# Tuning a nanobody against an Acidiplasma ChsH2 zinc ribbon protein

The target is the ChsH2 rubredoxin-like zinc ribbon domain-containing protein from Acidiplasma.

Target sequence: MNEMEIYSIYKDYFANSMLPYIKCKNCDYSFYYPRNRCPQCGSDKIEIKKSSGTGEIYSYTVFNNSIWAIVSFPEGFRLYMNIDSAGEPDIGKKIKIKFIDGRPYGSC

Starting nanobody, numbered sequentially along the chain: QVQLQESGGGLVQAGGSLRLSCAASGSISGDYDLTWYRQAPGKQREWVATMIDGREIIYASSVEGRFTLSRDNAKNTVYLQMNSLKPEDTAVYYCNLWRGRVDYWGQGTQVTVSS

A model of the two together, with the target as the first chain:
Amino acid sequence: MNEMEIYSIYKDYFANSMLPYIKCKNCDYSFYYPRNRCPQCGSDKIEIKKSSGTGEIYSYTVFNNSIWAIVSFPEGFRLYMNIDSAGEPDIGKKIKIKFIDGRPYGSC
Amino acid sequence: QVQLQESGGGLVQAGGSLRLSCAASGSISGDYDLTWYRQAPGKQREWVATMIDGREIIYASSVEGRFTLSRDNAKNTVYLQMNSLKPEDTAVYYCNLWRGRVDYWGQGTQVTVSS
Repeated sequence: MNEMEIYSIYKDYFANSMLPYIKCKNCDYSFYYPRNRCPQCGSDKIEIKKSSGTGEIYSYTVFNNSIWAIVSFPEGFRLYMNIDSAGEPDIGKKIKIKFIDGRPYGSC
Repeated sequence: QVQLQESGGGLVQAGGSLRLSCAASGSISGDYDLTWYRQAPGKQREWVATMIDGREIIYASSVEGRFTLSRDNAKNTVYLQMNSLKPEDTAVYYCNLWRGRVDYWGQGTQVTVSS
């Protein structure tokens, strides 16, 4: 499986309002950005899985009223994404993934 | 066990430049996320720039176009080149390495931008 095939599978997940991630079957490392080999150990034994879709704000920045955050997920990966929030969130705030036009956003 | 050492901070006038360094020592194999954070007094830690698994680089919108993240693999060092500095960039800058469930943090380096 090459990286383009992984992106295609991710697109199907997004179309079904599911957040995918990758788990290495050799070293148990979890990551989000499509790779056909584990960044930690180099194994090609990877599995695409469905995330719970809930996470926690680890850090964020605000620019022109847009919130861009690093979100930690309990599956062991982080995602860099926009947050839909009425105001500045606290670090540690729980978020839930929602999808707008096939793109994931954090909602809190 | 990984140890991170930041350097290159200091006092600079607005419009100036600084280059921060993050040197990693200890045993670590494979790729990892390396992130620069900053924290000004009385504010929450703010994400600045990340190199994801040694490949993709993403920047906070407030620094994009002014800051550049780069890597010297021979020295096991990541750099943050900061150009066109503004007083609002004043903060303690922290280097962070993330892999799996473990964060490694440096001690921080002060950047002060005077008007």

The structures and binding effects described here may be plausible, but all are computed rather than measured.

## The CDR loops around target Arg35, Pro39 and Gln40

Design 1. Binder Gly30, in CDR1, only grazes target Pro39 and Gln40. Does G30S affect how the nanobody binds?

Result: It seems to, as predicted binding weakens. The variant cannot be placed reliably on the target. Glycine may allow a loop shape that other residues resist. The starting nanobody remains the reference, the best design so far, on which each new design is built.

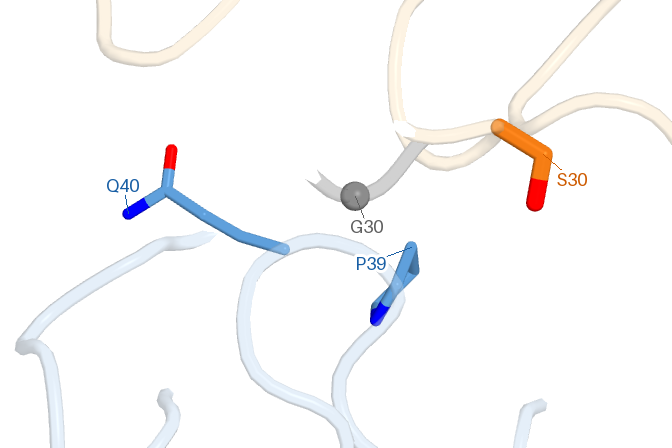
G30S overlaid on the reference pose near target Pro39 and Gln40, with the old residue gray, the new one orange and the target blue. Here and below, any dashes link polar atoms that lie close in one sampled model; the discussion ignores those that don't recur across predictions.

Design 2. Binder Ser29 brushes target Gln40, while binder Asp31 rests on target Pro39, their backbones sharing a hydrogen bond. Should S29G and D31L go into affinity maturation?

Result: No, the pair is predicted to undermine binding severely. No dependable binding arrangement emerges. CDR1 may lose its fit against Pro39, but neither change can be blamed alone.

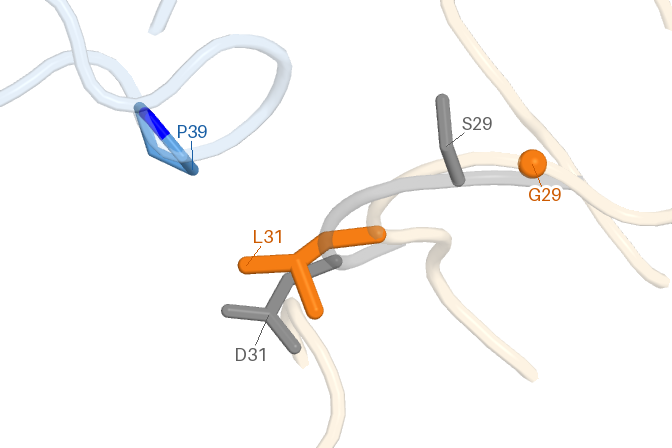
D31L and S29G beside target Pro39.

Design 3. Binder Gly100, in CDR3, makes faint contact with target Tyr29 and Gly76. Does G100R hurt binding?

Result: Yes, modelled binding suffers. The nanobody's placement is uncertain, leaving no contacts to explain the loss.

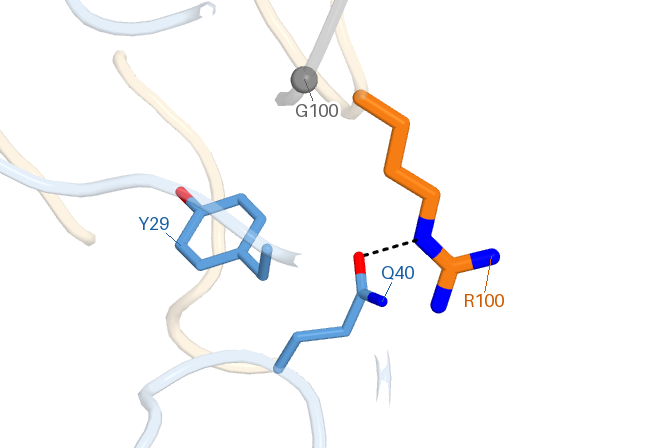
G100R with target Tyr29 and Gln40.

Design 4. Binder Asp53, in CDR2, forms a salt bridge with target Arg35 and lies against target Pro39. Is it true that D53E would impair recognition?

Result: Not true; predicted recognition stays about steady, and the reference keeps Asp53. Glu53 preserves both contacts and adds a hydrogen bond to target Tyr29, while binder Asp31 loses its packing against Pro39. Either acid appears to suit the positively charged Arg35.

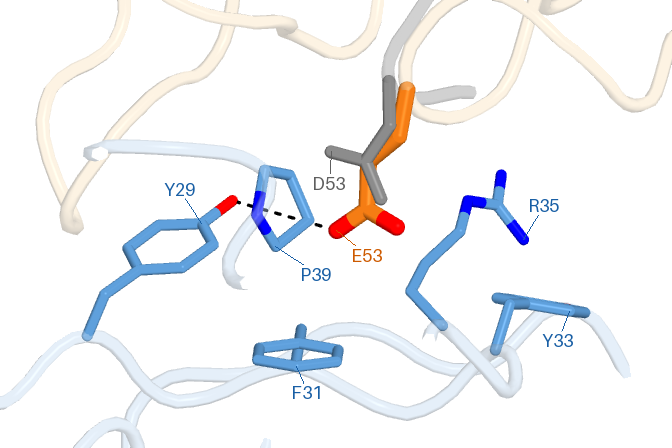
D53E among target Tyr29, Phe31, Tyr33, Arg35 and Pro39.

Design 5. Return to binder Gly100, at the fringe of target Tyr29 and Gly76. What is the impact of G100N on binding strength?

Result: Computed binding strength decreases. This small, neutral amide also yields no trustworthy pose, so arginine's length and charge cannot account for both losses.

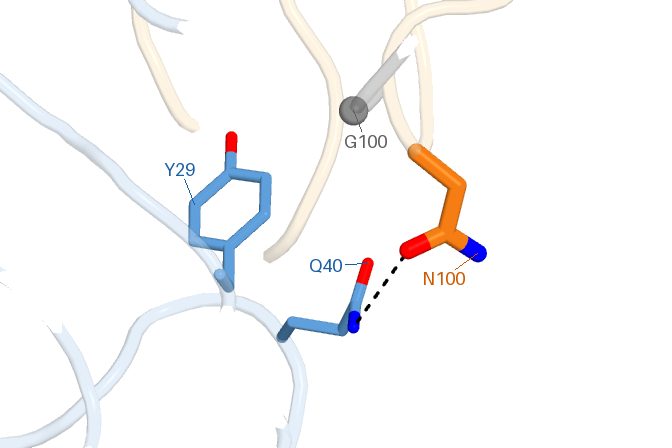
G100N with target Tyr29 and Gln40.

## Target Tyr33, Arg78 and their surroundings

Design 6. Binder Asp33, in CDR1, scarcely reaches target Tyr80, and binder Glu56, in CDR2, forms a salt bridge with target Arg35. Do D33F and E56D compromise binding?

Result: They don't; they strengthen it in the prediction, and both enter the reference. Phe33 settles against target Tyr33 and Arg78. Asp56 holds no lasting contact, and the binder's framework loses hydrogen bonds to target Ile91 and Thr61. An aromatic ring suits a tyrosine and the flat face of an arginine, which could outweigh those losses, although this design does not separate the two changes.

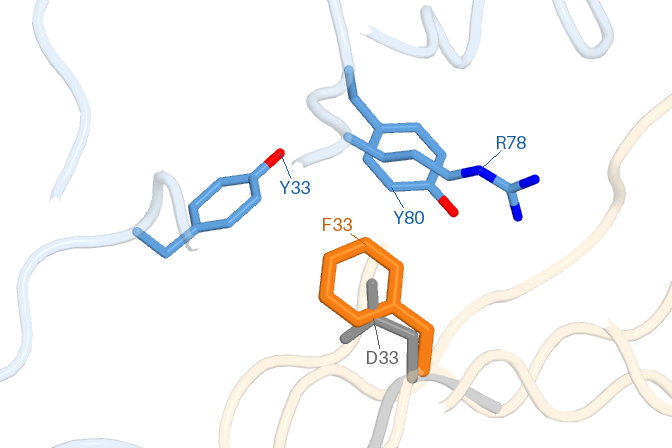
D33F with target Tyr33, Arg78 and Tyr80.

Design 7. Binder Gly100 now skims target Tyr29 and Gln40. Does G100Q affect binding?

Result: It seems to, as predicted binding improves, and Gln100 joins the reference. It touches the same residues just as lightly, so the contacts do not explain the gain.

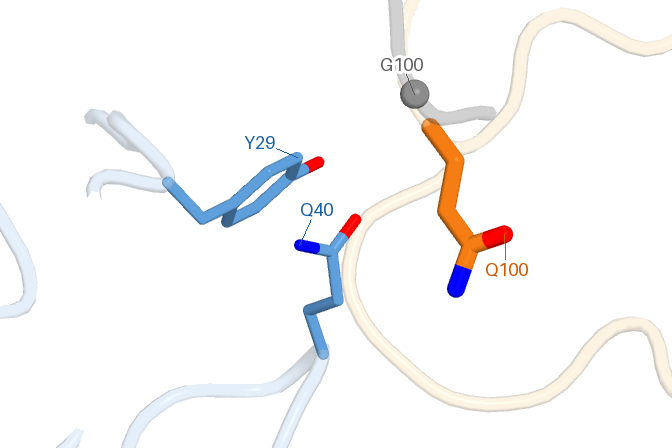
G100Q with target Tyr29 and Gln40.

Design 8. In this reference, binder Phe33 nestles among target Tyr33, Ile70, Arg78 and Leu79, while binder Tyr59, in CDR2, grazes target Phe63. Should F33Q and Y59T go forward?

Result: No, they are expected to undermine binding greatly. Gln33 hydrogen-bonds to target Tyr80 but gives up the ring's packing, and Thr59 has no consistent partner. Other contacts rearrange, with binder Tyr37 losing its hydrogen bond to target Ser59. A polar contact probably cannot replace the aromatic packing, though Y59T may share the blame.

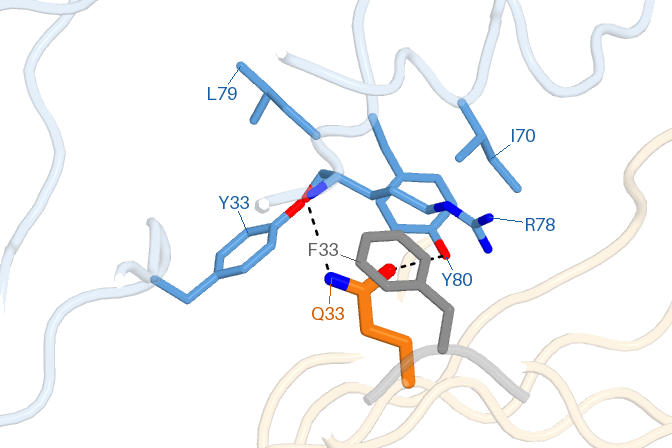
F33Q among target Tyr33, Ile70, Arg78, Leu79 and Tyr80.

## CDR3 and CDR1, from target Tyr29 to Tyr58

Design 9. Binder Arg101, in CDR3, leans on target Gly76. Does R101H hurt binding?

Result: No, it is predicted to help, and His101 is carried forward. It fits against target Tyr29, Ser30 and Gly76 and hydrogen-bonds to the backbones of the latter two. A compact ring with polar nitrogens seems better matched to this exposed backbone than a long, flexible arginine.

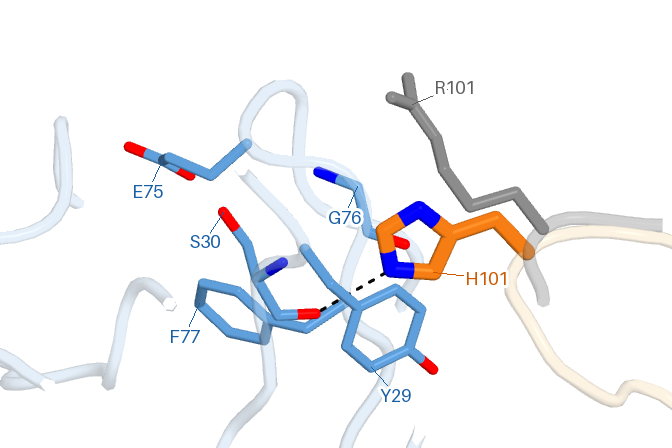
R101H with target Tyr29, Ser30, Glu75, Gly76 and Phe77.

Design 10. The backbone of binder Gly30 now hydrogen-bonds to target Arg35. Binder Asp31 touches target Pro39 and hydrogen-bonds to Tyr29, and binder Phe33 still meets target Tyr33, Ile70, Arg78 and Leu79. Is it true that G30N, D31F and F33M would impair recognition?

Result: True, modelled recognition is impaired. The nanobody shifts, Asn30 and Phe31 find no stable partners, and Met33 lies against target Arg78 and Tyr80. Binder Tyr32 gains contacts, but apparently these cannot offset the lost CDR1 and framework hydrogen bonds.

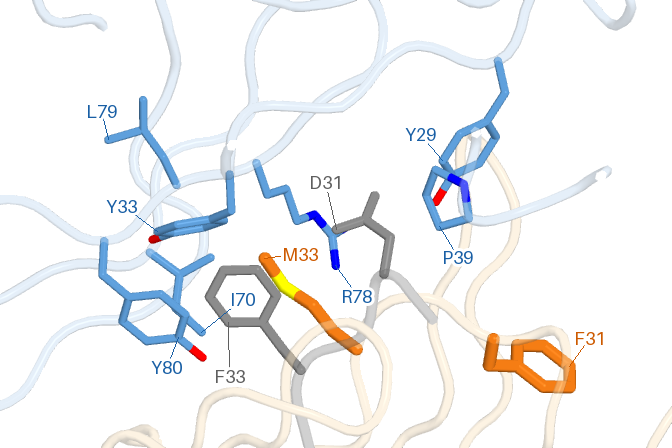
F33M and D31F with target Tyr29, Tyr33, Pro39, Ile70, Arg78, Leu79 and Tyr80.

Design 11. Binder His101 sits against target Tyr29 and bonds to the backbones of Ser30 and Gly76. What does H101F do to binding strength?

Result: Predicted strength falls sharply, and no reliable complex emerges. Phenylalanine keeps a ring but cannot make histidine's side-chain hydrogen bonds, suggesting that this site needs polarity as well as shape.

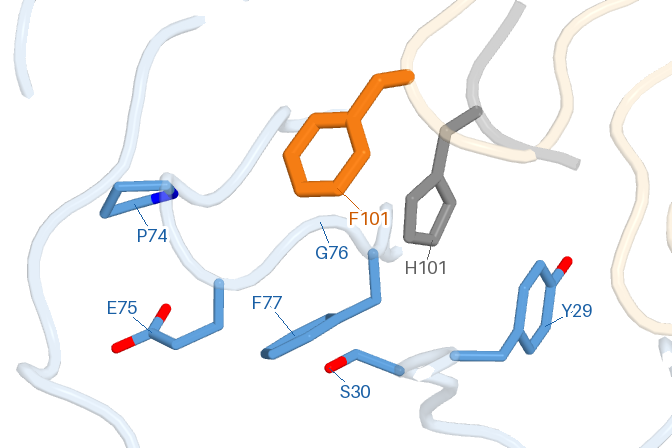
H101F with target Tyr29, Ser30, Pro74, Glu75, Gly76 and Phe77.

Design 12. Binder Asp103, in CDR3, forms a salt bridge with target Arg78 and both touches and hydrogen-bonds to target Tyr58. Does D103Q compromise binding?

Result: Yes, computed binding is badly compromised, and the pose becomes uncertain. Glutamine can still form hydrogen bonds, so the missing negative charge is a likely cause, perhaps along with the extra length.

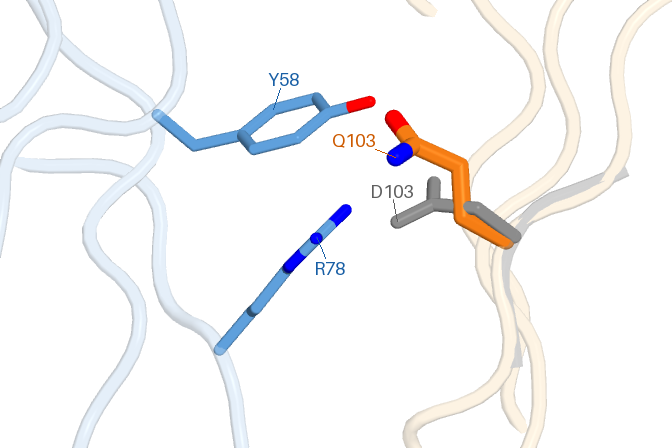
D103Q overlaid on the reference pose, with target Tyr58 and Arg78.

Design 13. Binder Gln100 now presses against target Tyr29 and Gln40. Does Q100G affect binding?

Result: It seems to, as predicted binding improves, and the reference returns to Gly100. Glycine only brushes those residues, so contacts offer no explanation. Glutamine wins beside binder Arg101 and glycine beside His101, suggesting that the preference depends on the neighbour.

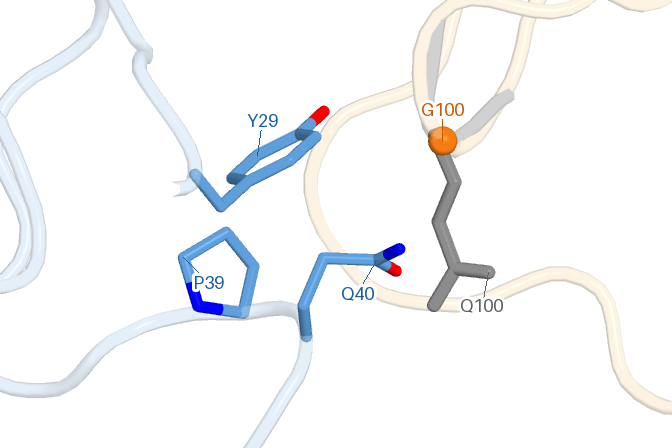
Q100G with target Tyr29, Pro39 and Gln40.

## The CDRs across target Arg35, Ile70 and Arg78

Design 14. Binder Arg55, in CDR2, sits near the like-charged target Arg35, and binder Trp98, in CDR3, covers target Phe77 and Arg78. Should R55V and W98F go into affinity maturation?

Result: They are optional, since predicted binding is about the same, and the reference stands. Val55 meets target Tyr33, and Phe98 retains only Arg78. Binder Asp53 gains a backbone hydrogen bond to Arg35, while binder His101 loses its bond to target Gly76. Gains and losses may cancel.

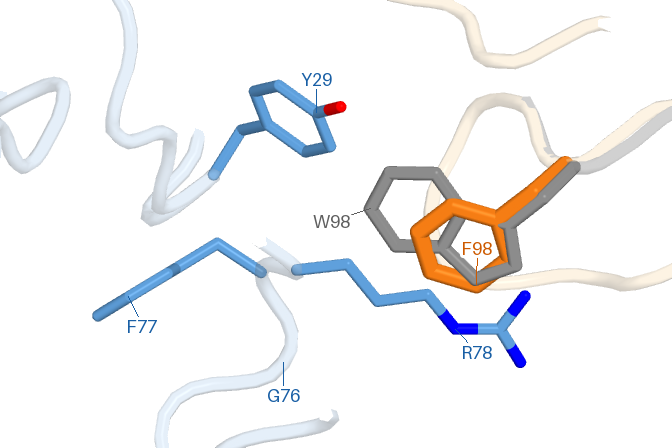
W98F with target Tyr29, Gly76, Phe77 and Arg78.

Design 15. Binder Thr35, in CDR1, just reaches target Ile70. Binder Gly100 skims target Tyr29 and Gln40, and binder Asp103 holds target Tyr58 and Arg78. Do T35W, G100Q and D103F hurt binding?

Result: Yes, the predicted damage is large, with no convincing placement. Removing the acid at 103 is a plausible cause, but tryptophan's bulk may contribute, and Gln100 is already disfavored in this background.

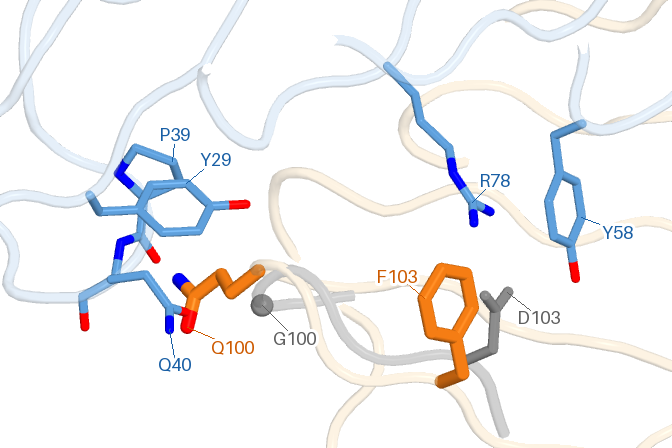
D103F and G100Q overlaid on the reference pose, with target Tyr29, Pro39, Gln40, Tyr58 and Arg78.

Design 16. Binder Gly30 bonds through its backbone to target Arg35, which also lies near binder Arg55. Binder Ile58, in CDR2, rests on target Tyr80. Would G30N, R55D and I58V impair recognition?

Result: Yes, severely in the model, and the pose is unresolved. An acid near Arg35 looks attractive, but its effect cannot be separated here. Every design replacing Gly30 fares worse, making that change one suspect.

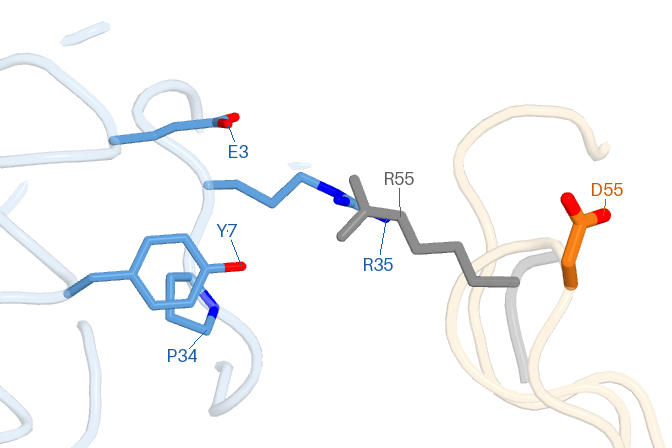
R55D with target Glu3, Tyr7, Pro34 and Arg35.

Design 17. Binder Asp103 still links target Tyr58 and Arg78. What is the impact of D103A?

Result: Expected binding strength drops steeply, and the nanobody finds no dependable position. A small replacement fails as the larger ones do, pointing to the lost carboxylate more than to crowding.

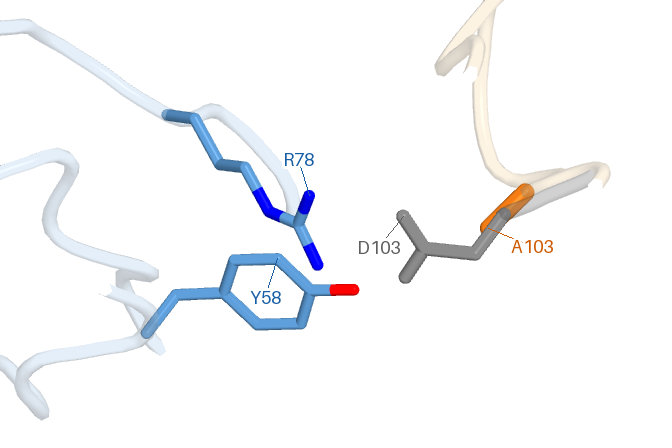
D103A overlaid on the reference pose, with target Tyr58 and Arg78.

Design 18. Binder Thr50, in CDR2, hardly contacts target Ile70. Binder Ile58 lies on target Tyr80, and binder Trp98 on target Phe77 and Arg78. Do T50F, I58V and W98F compromise binding?

Result: They don't; predicted binding strengthens, and all three are kept. Phe50 spans target Ile70 and Tyr80, Val58 retains Tyr80, and Phe98 retains Arg78. Binder Asp31 releases target Tyr29 and Pro39, while binder Tyr32 engages target Phe31, Tyr33 and the backbone of target Tyr32. Fuller coverage of this hydrophobic surface may explain the gain, though no change is tested alone.

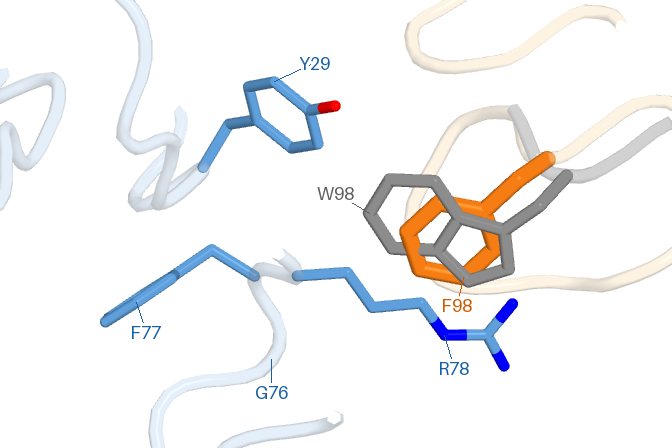
W98F beside target Tyr29, Gly76, Phe77 and Arg78.

## The whole interface

Design 18 is the best overall and is predicted to bind far better than the start. It carries D33F, T50F, E56D, I58V, W98F and R101H.

Final sequence: QVQLQESGGGLVQAGGSLRLSCAASGSISGDYFLTWYRQAPGKQREWVAFMIDGRDIVYASSVEGRFTLSRDNAKNTVYLQMNSLKPEDTAVYYCNLFRGHVDYWGQGTQVTVSS

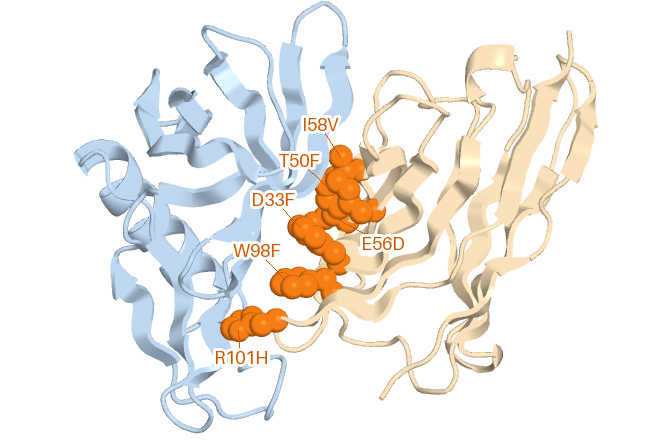
The final complex, with the target pale blue, the binder pale orange and side chains that differ from the start as orange spheres.

The predictions favor aromatic and hydrophobic cover over target Tyr33, Ile70, Arg78 and Tyr80, supplied by binder Tyr32, Phe33, Phe50, Ile52, Val58 and Phe98. Binder framework residues Tyr37, Trp47 and Trp105 extend that cover along target Tyr58 to Thr61, although no design changes them.

Around this surface, the predictions favor specific polar partners: binder Asp103 for target Tyr58 and Arg78, binder His101 for the target backbone at Ser30, and either acid at binder position 53 for target Arg35.

In the binder, they disfavor removing the charge at 103, putting phenylalanine at 101 and replacing Gly30, as well as combinations that give up Phe33. Position 100 depends on context, with glycine preferred to glutamine once His101 is present.